Fitting a minibinder to a ricin B lectin domain

An exposed protein strand poses a chemical problem. Its backbone and polar side chains already hydrogen-bond with water, so a binder has to replace the bonds it displaces while fitting around the greasy groups nearby. The site here, on a ricin B lectin domain-containing protein from Kibdelosporangium phytohabitans, is built mostly from strands and mixes acidic, polar and hydrophobic residues. All structures and outcomes below are computed predictions, untested by experiment.

Target sequence: MAISQVFTSDPNPGGFAEWNHDTNFFKVCDRQNDGYSAEGWVYDVDTGEDIAHLVDPSHGDGCSGTAVPQGNGHRLNLRVCLLRGGNRNFTGARDIGRG

Starting 79-residue binder: QRVRIRVYTAEFSLRSLRRALREARGLPADAPVTRSQALDFLGEFRRRAYAGDPDYSFVVEPASPTRLRVIIFQRERLV

Predicted structure:
């Protein structure tokens, strides 16, 4: 019954991604209202596939989320980055155990 | 009241979604799963994960032959 999180790699992380192990809900959150957006992925370590991808084009803080049933029972890696001018910055990644 | 509509997208691998359906239903790994069946399965999880929250609405469209795009409209109350 845990929430797992991964943060972007900047010194004061501007974003994070999150997985709810009880509901298979994936969130990508922007922690700063600074004109960047956050982008995230769910990678299935057992199958070697990207199974879900979240893009939030807004430039304010907040969270975007979706159910990802494909992650149930599979070993997962979350990835998150900040988007600026079409470029991906400060990528963070974390193995979070089974979804 | 002040309300903002957040619009964002999720993309999903069709292959992984078909596999998830087979696993959930106890089907063989090679059981045929149509695109329609995979979409219905995703809809079931969306309803459960969002608990029928009226602040969310969804449009599903193809992203590529192997991926689906879900466009999510989230009504957000500000104050």
């Amino acid at each position: 019954m845990a929430i797992s999180q991964v943060f972007t790699s900047d010194p004061n992380p501007g974003g994070f991604a999150e997985w709810n192990h009880d509901t298979n809900f994936f969130k990508v959150c922007d922690r700063q209202n600074d004109g960047y957006s956050a982008e995230g992925w769910v990678y299935d370590v057992d199958t070697g596939e990207d199974i879900a991808h979240l893009v939030d084009p807004s430039h304010g803080d907040g969270c975007s989320g979706t159910a990802v049933p494909q992650g149930n029972g599979h070993r997962l890696n979350l990835r998150v980055c900040l988007l600026r001018g079409g470029n991906r910055n400060f990528t963070g990644a974390r193995d979070i155990g089974r979804g | 009241q002040r309300v903002r509509i957040r619009v964002y997208t999720a993309e999903f691998s069709l292959r992984s979604l078909r596999r998830a359906l087979r696993e959930a239903r106890g089907l063989p790994a090679d059981a045929p799963v149509t695109r329609s069946q995979a979409l219905d399965f995703l809809g079931e999880f969306r309803r459960r994960a969002y608990a029928g929250d009226p602040d969310y609405s969804f449009v599903v469209e193809p992203a590529s032959p192997t991926r689906l795009r879900v466009i999510i409209f989230q009504r957000e109350r500000l104050v």

The binder lays its first strand alongside target His53 and Val55. Its first helix faces target Glu49, Gln70 and His74, and its second covers target Phe25 and Pro69. Each variant carries one mutation and is compared with the parent, the best design so far.

Problem: What does Y50L, in the binder's second helix, do?

Solution: Predicted binding is unchanged, and the parent stays. Tyr50 rests against target Phe25 and hydrogen-bonds to the backbone of target Gly65. Leucine keeps only the hydrophobic contact, while binder Arg67 gains a bond to the backbone of target Asp50. The tyrosine's hydrogen bond appears dispensable.

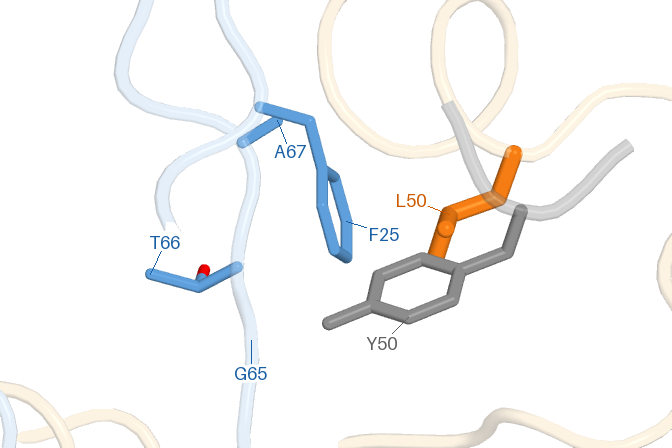
Y50L near target Phe25 and Gly65, with the old side chain in gray, the new one in orange and target residues in blue. Here and below, any dashes link polar atoms that lie close in one sampled model; only those that persist from model to model count as bonds in the text.

Problem: How does the first strand respond to F12P?

Solution: Predicted binding is much weaker, and the mutation is dropped. Phe12 nestles against target Ala52, Thr66 and Val68, whereas the proline variant cannot be placed on the target with confidence. Proline removes both the aromatic ring and a backbone NH, so lost packing and a distorted strand may each contribute.

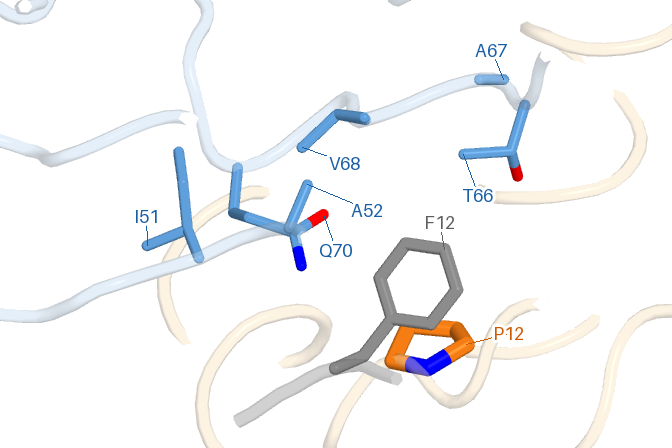
F12P beside target Ala52, Thr66 and Val68.

Problem: What follows from R46N in the second helix?

Solution: Predicted binding is improved, and this variant becomes the parent. Arg46 only grazes target Ala67, and asparagine grazes Thr66 as well. Such faint contacts do not explain the gain, though a short, neutral side chain may be easier to accommodate here.

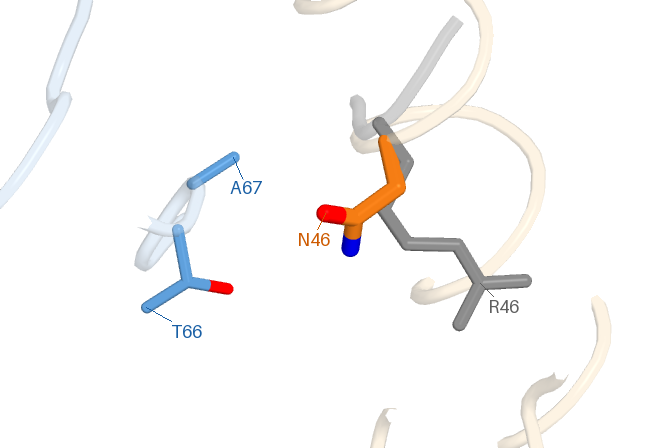
R46N beside target Thr66 and Ala67.

Problem: What happens when A49I enlarges a side chain on that helix?

Solution: The mutation is predicted to be tolerated, without displacing the parent. Ala49 touches target Phe25, and isoleucine reaches Ala67 too. Other contacts shuffle: binder Ser13 gains one with target Ile51, for example, while binder Leu42 loses target Pro69 and binder Tyr50 loses Phe25. Gains and losses may cancel.

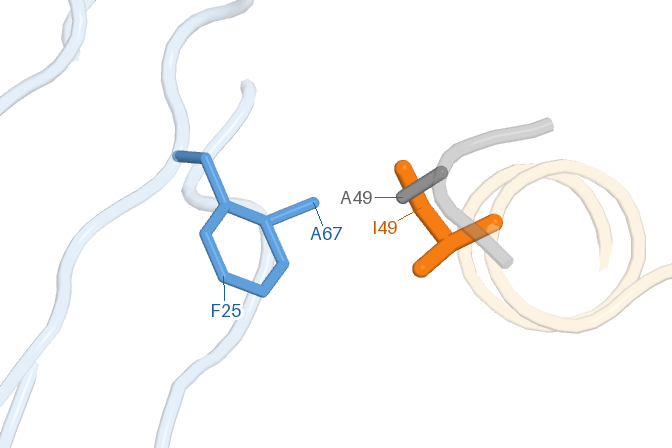
A49I beside target Phe25 and Ala67.

Problem: How does Y8E, in the first strand, fare?

Solution: It is predicted to be severely damaging and is discarded. Tyr8 lies across target Leu54, Ser64 and Gly65, bonding to the Gly65 backbone. Glutamate retains that bond and adds one to Ser64, but loses the packing against Leu54 and Gly65. Hydrogen bonds apparently cannot replace the ring, and a negative charge near target Asp56 may add to the cost.

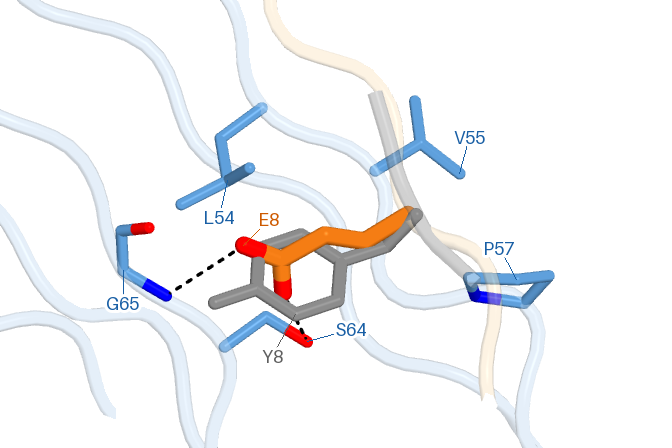
Y8E among target Leu54, Ser64 and Gly65.

Problem: What is the effect of R6M, earlier in the same strand?

Solution: Predicted binding is reduced, so arginine stays. Arg6 forms a salt bridge with target Asp56 and hydrogen bonds with target Ser64 and the Cys63 backbone. Methionine is also long and flexible, but it lacks the charge and the donors, which likely explains why it merely brushes these residues.

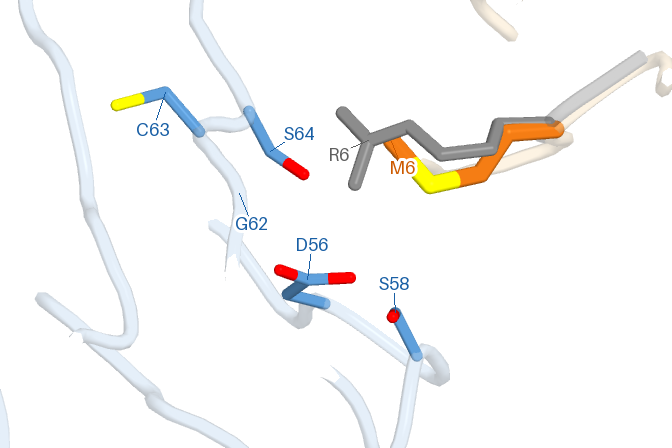
R6M near target Asp56, Cys63 and Ser64.

Problem: What does N46K do in the second helix?

Solution: This variant is expected to be a weaker binder, and Asn46 is kept. Lysine makes a hydrogen bond to target Thr66, which asparagine only skims, but binder Ala49 loses touch with target Phe25. Since arginine also trails asparagine, long, positive side chains seem poorly suited to this position.

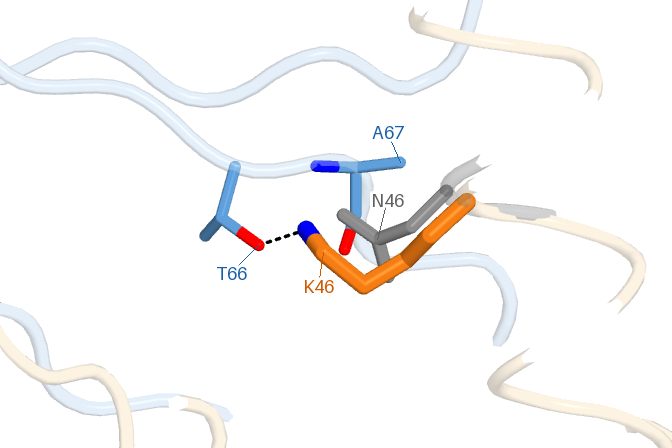
N46K beside target Thr66 and Ala67.

Problem: How does A49M, one helical turn along, compare?

Solution: Predicted binding is about the same, so alanine remains. Methionine contacts target Phe25 just as alanine does. Binder Ser13 picks up target Ile51, while binder Tyr50 loses Phe25 and binder Arg19 loses target Thr47. As with isoleucine, extra bulk seems to trade one contact for another.

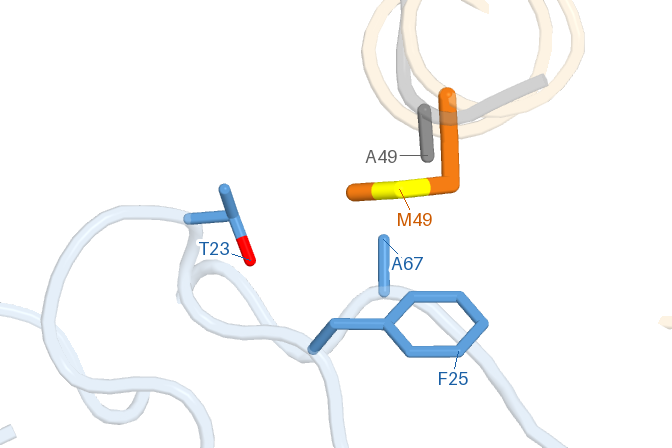
A49M near target Thr23, Phe25 and Ala67.

Problem: What comes of putting an acid into the second helix with F45E?

Solution: The mutation is predicted to be advantageous and joins R46N in the parent. Glutamate rests against target Pro69 as phenylalanine does, presumably through its methylene groups. Binder Asn46 gains a hydrogen bond to the backbone of target Ala67, while binder Leu42 loses Pro69. Removing the ring may let the neighboring asparagine settle into a better position.

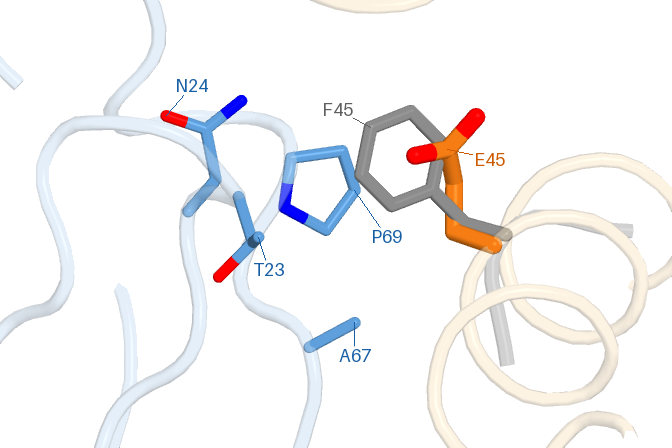
F45E near target Ala67 and Pro69.

Problem: What does L17T change in the first helix?

Solution: Predicted binding holds steady, and the mutation is not carried forward. Leu17 leans on target Gln70, and threonine hydrogen-bonds to it instead. Binder Ser16 loses its own bond to Gln70, so one bond may simply replace another. Added contacts from binder Phe12 and Leu42 bring no evident benefit.

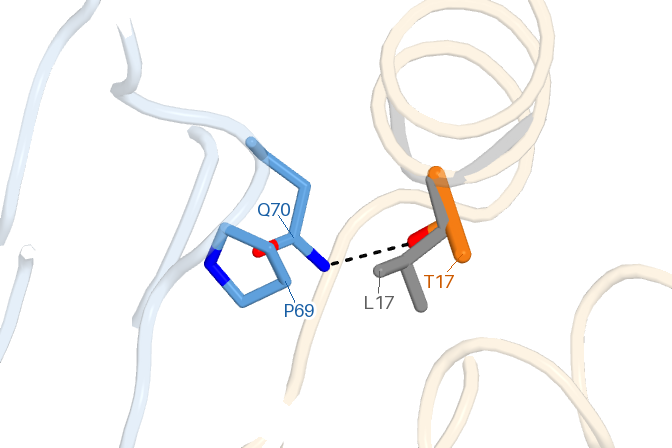
L17T beside target Pro69 and Gln70.

Problem: How does the first strand take Y8Q?

Solution: It is expected to hurt, and tyrosine stays. Glutamine touches target Asp56 and Ser64 but gives up the tyrosine's contacts with Leu54 and Gly65, including the backbone bond. Binder Arg6 also loses its bond to target Ser64. With a neutral replacement falling short as well as an acidic one, the ring itself probably matters.

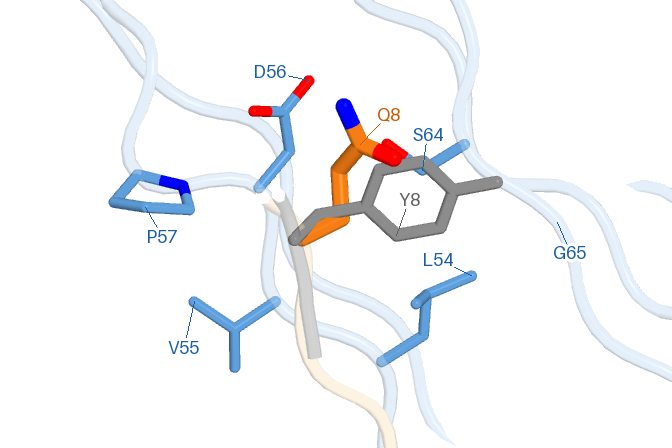
Y8Q among target Leu54, Asp56, Ser64 and Gly65.

Problem: What is the result of R19H in the first helix?

Solution: Predicted binding is unchanged, leaving the parent in place. Arg19 forms salt bridges with target Asp44 and Glu49 and lies against His74, whereas histidine only skims His74. Binder Ser13 now bonds to Glu49, and binder Arg67 to the backbone of target Asp50, which may compensate.

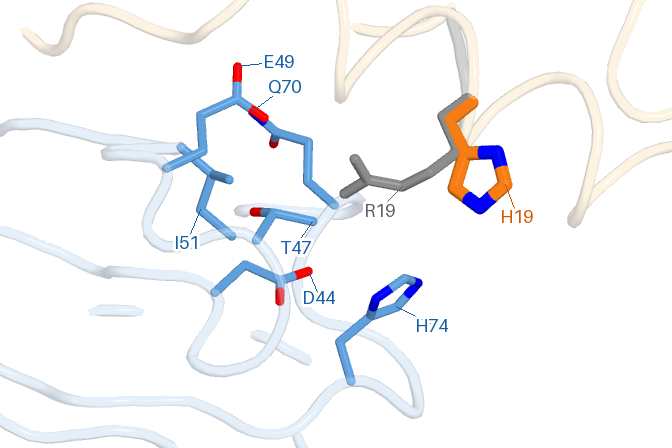
R19H near target Asp44, Glu49 and His74.

Problem: Does L17V, in the same helix, make a difference?

Solution: It is predicted to be tolerated but is not adopted. Valine preserves leucine's contact with target Gln70, and binder Leu42 regains target Pro69. Leucine, threonine and valine all perform similarly, suggesting that this position is undemanding.

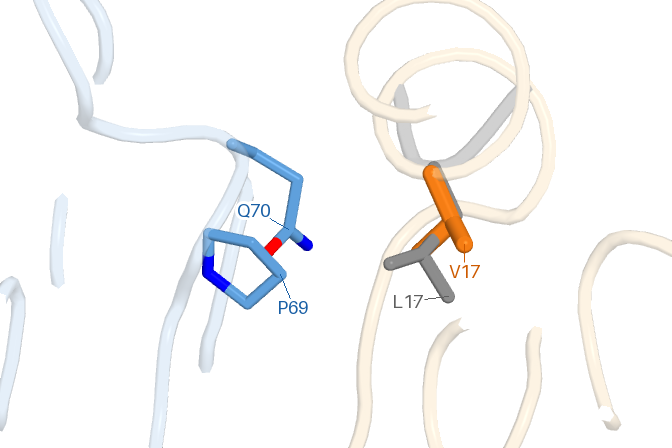
L17V beside target Pro69 and Gln70.

Problem: Where does R19Q leave the design?

Solution: Predicted binding is again level with the parent, which is retained. Glutamine loses both of arginine's salt bridges and makes no lasting contact with the target. However, binder Ser13 bonds to target Glu49, and binder Arg67 gains a salt bridge and a backbone bond with target Asp50. The acidic patch seems able to find other partners.

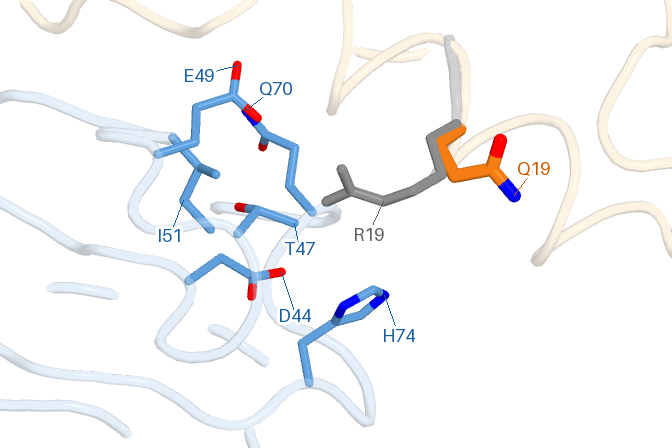
R19Q near target Asp44, Glu49 and His74.

Problem: What about Q74E, in the binder's third strand?

Solution: The mutation is predicted to be neutral and is left behind. Glutamine and glutamate both make only glancing contact with target Cys63. The added charge probably sits too far toward the edge of the interface to matter.

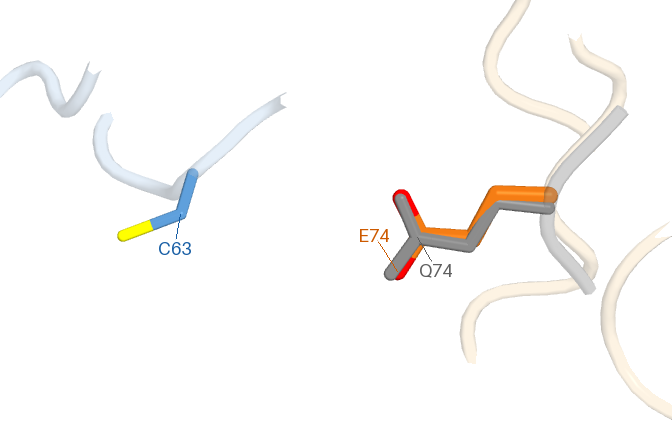
Q74E near target Cys63.

Problem: What happens when E23L removes a charge from the first helix?

Solution: Predicted binding is sharply reduced, so glutamate stays. Glu23 hydrogen-bonds to target His74, which leucine can only brush. Binder Asn46, over on the second helix, also loses its bond to the backbone of target Ala67. This suggests that Glu23 helps hold the wider interface in position.

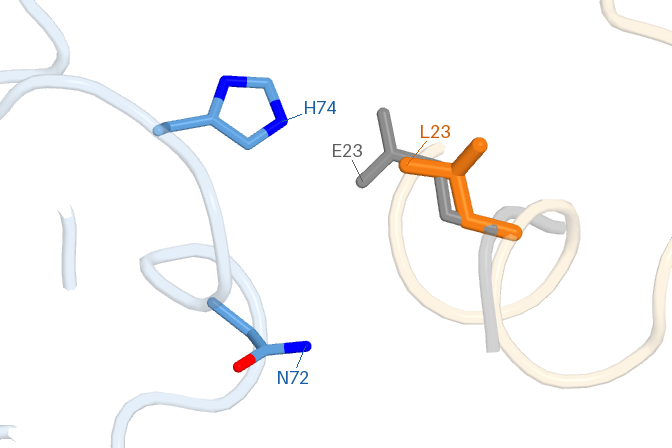
E23L beside target Asn72 and His74.

Problem: What does Y50F do in the second helix?

Solution: Predicted binding is stronger, and the mutation enters the parent. Phenylalanine keeps the contact with target Phe25 and gives up the hydrogen bond to the Gly65 backbone. That bond may not repay the cost of taking a hydroxyl out of water. Leucine also drops it but only breaks even, hinting that the ring is useful, although that comparison uses an earlier parent.

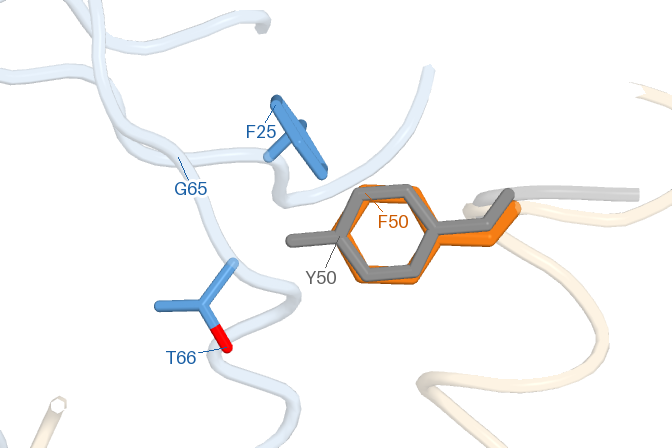
Y50F near target Phe25, Gly65 and Thr66.

Problem: How does R19M fare in the first helix?

Solution: Predicted binding is essentially unchanged, and arginine is kept. In this parent, Arg19 bridges to target Asp44 and Glu49 and hydrogen-bonds to His74 and the Gln70 backbone. Methionine retains only packing against His74. Binder Arg67 again engages target Asp50, as in both other variants at position 19, and may offset the loss.

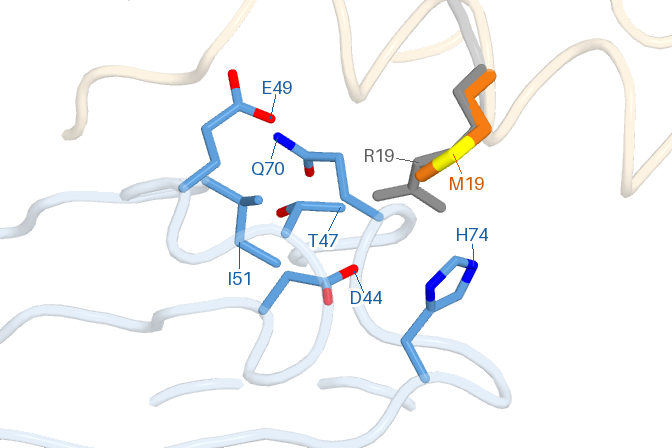
R19M near target Asp44, Glu49, Gln70 and His74.

The best design overall carries F45E+R46N+Y50F, all in the second helix. Its interface is modelled with confidence, and it is expected to be a much stronger binder than the starting design.

Final sequence: QRVRIRVYTAEFSLRSLRRALREARGLPADAPVTRSQALDFLGEENRRAFAGDPDYSFVVEPASPTRLRVIIFQRERLV

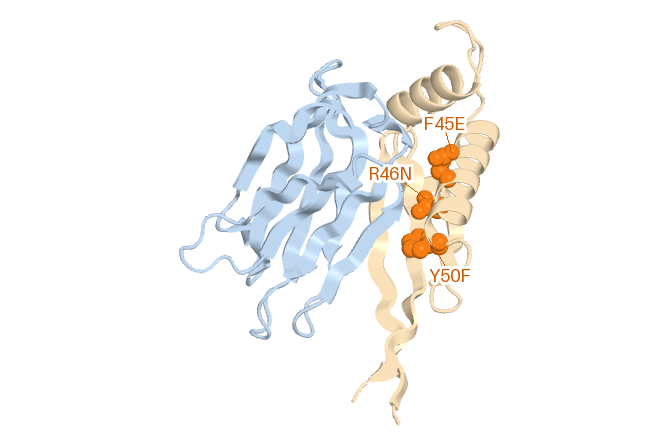
The final complex, with the target in pale blue, the binder in pale orange and the side chains that differ from the start as orange spheres.

Along the binder's first strand, the predictions favor Arg6 for its charge and hydrogen bonds at target Asp56 and Ser64, Tyr8 for its ring over target Leu54 and Gly65, and Phe12 against target Ala52, Thr66 and Val68. Binder Glu11 and Ser13 pair backbone to backbone with target His53 and Ile51. On the first helix, the predictions favor Glu23 as a polar partner for target His74, while positions 17 and 19 accept several side chains despite Arg19's salt bridges.

On the second helix, they favor glutamate at 45 beside target Pro69, a short, neutral asparagine at 46 bonding to target Thr66 and the Ala67 backbone, and phenylalanine at 50 against target Phe25. Alanine is enough at 49. The changes they argue against are methionine at 6, glutamate or glutamine at 8, proline at 12, leucine at 23, and long, positive side chains at 46.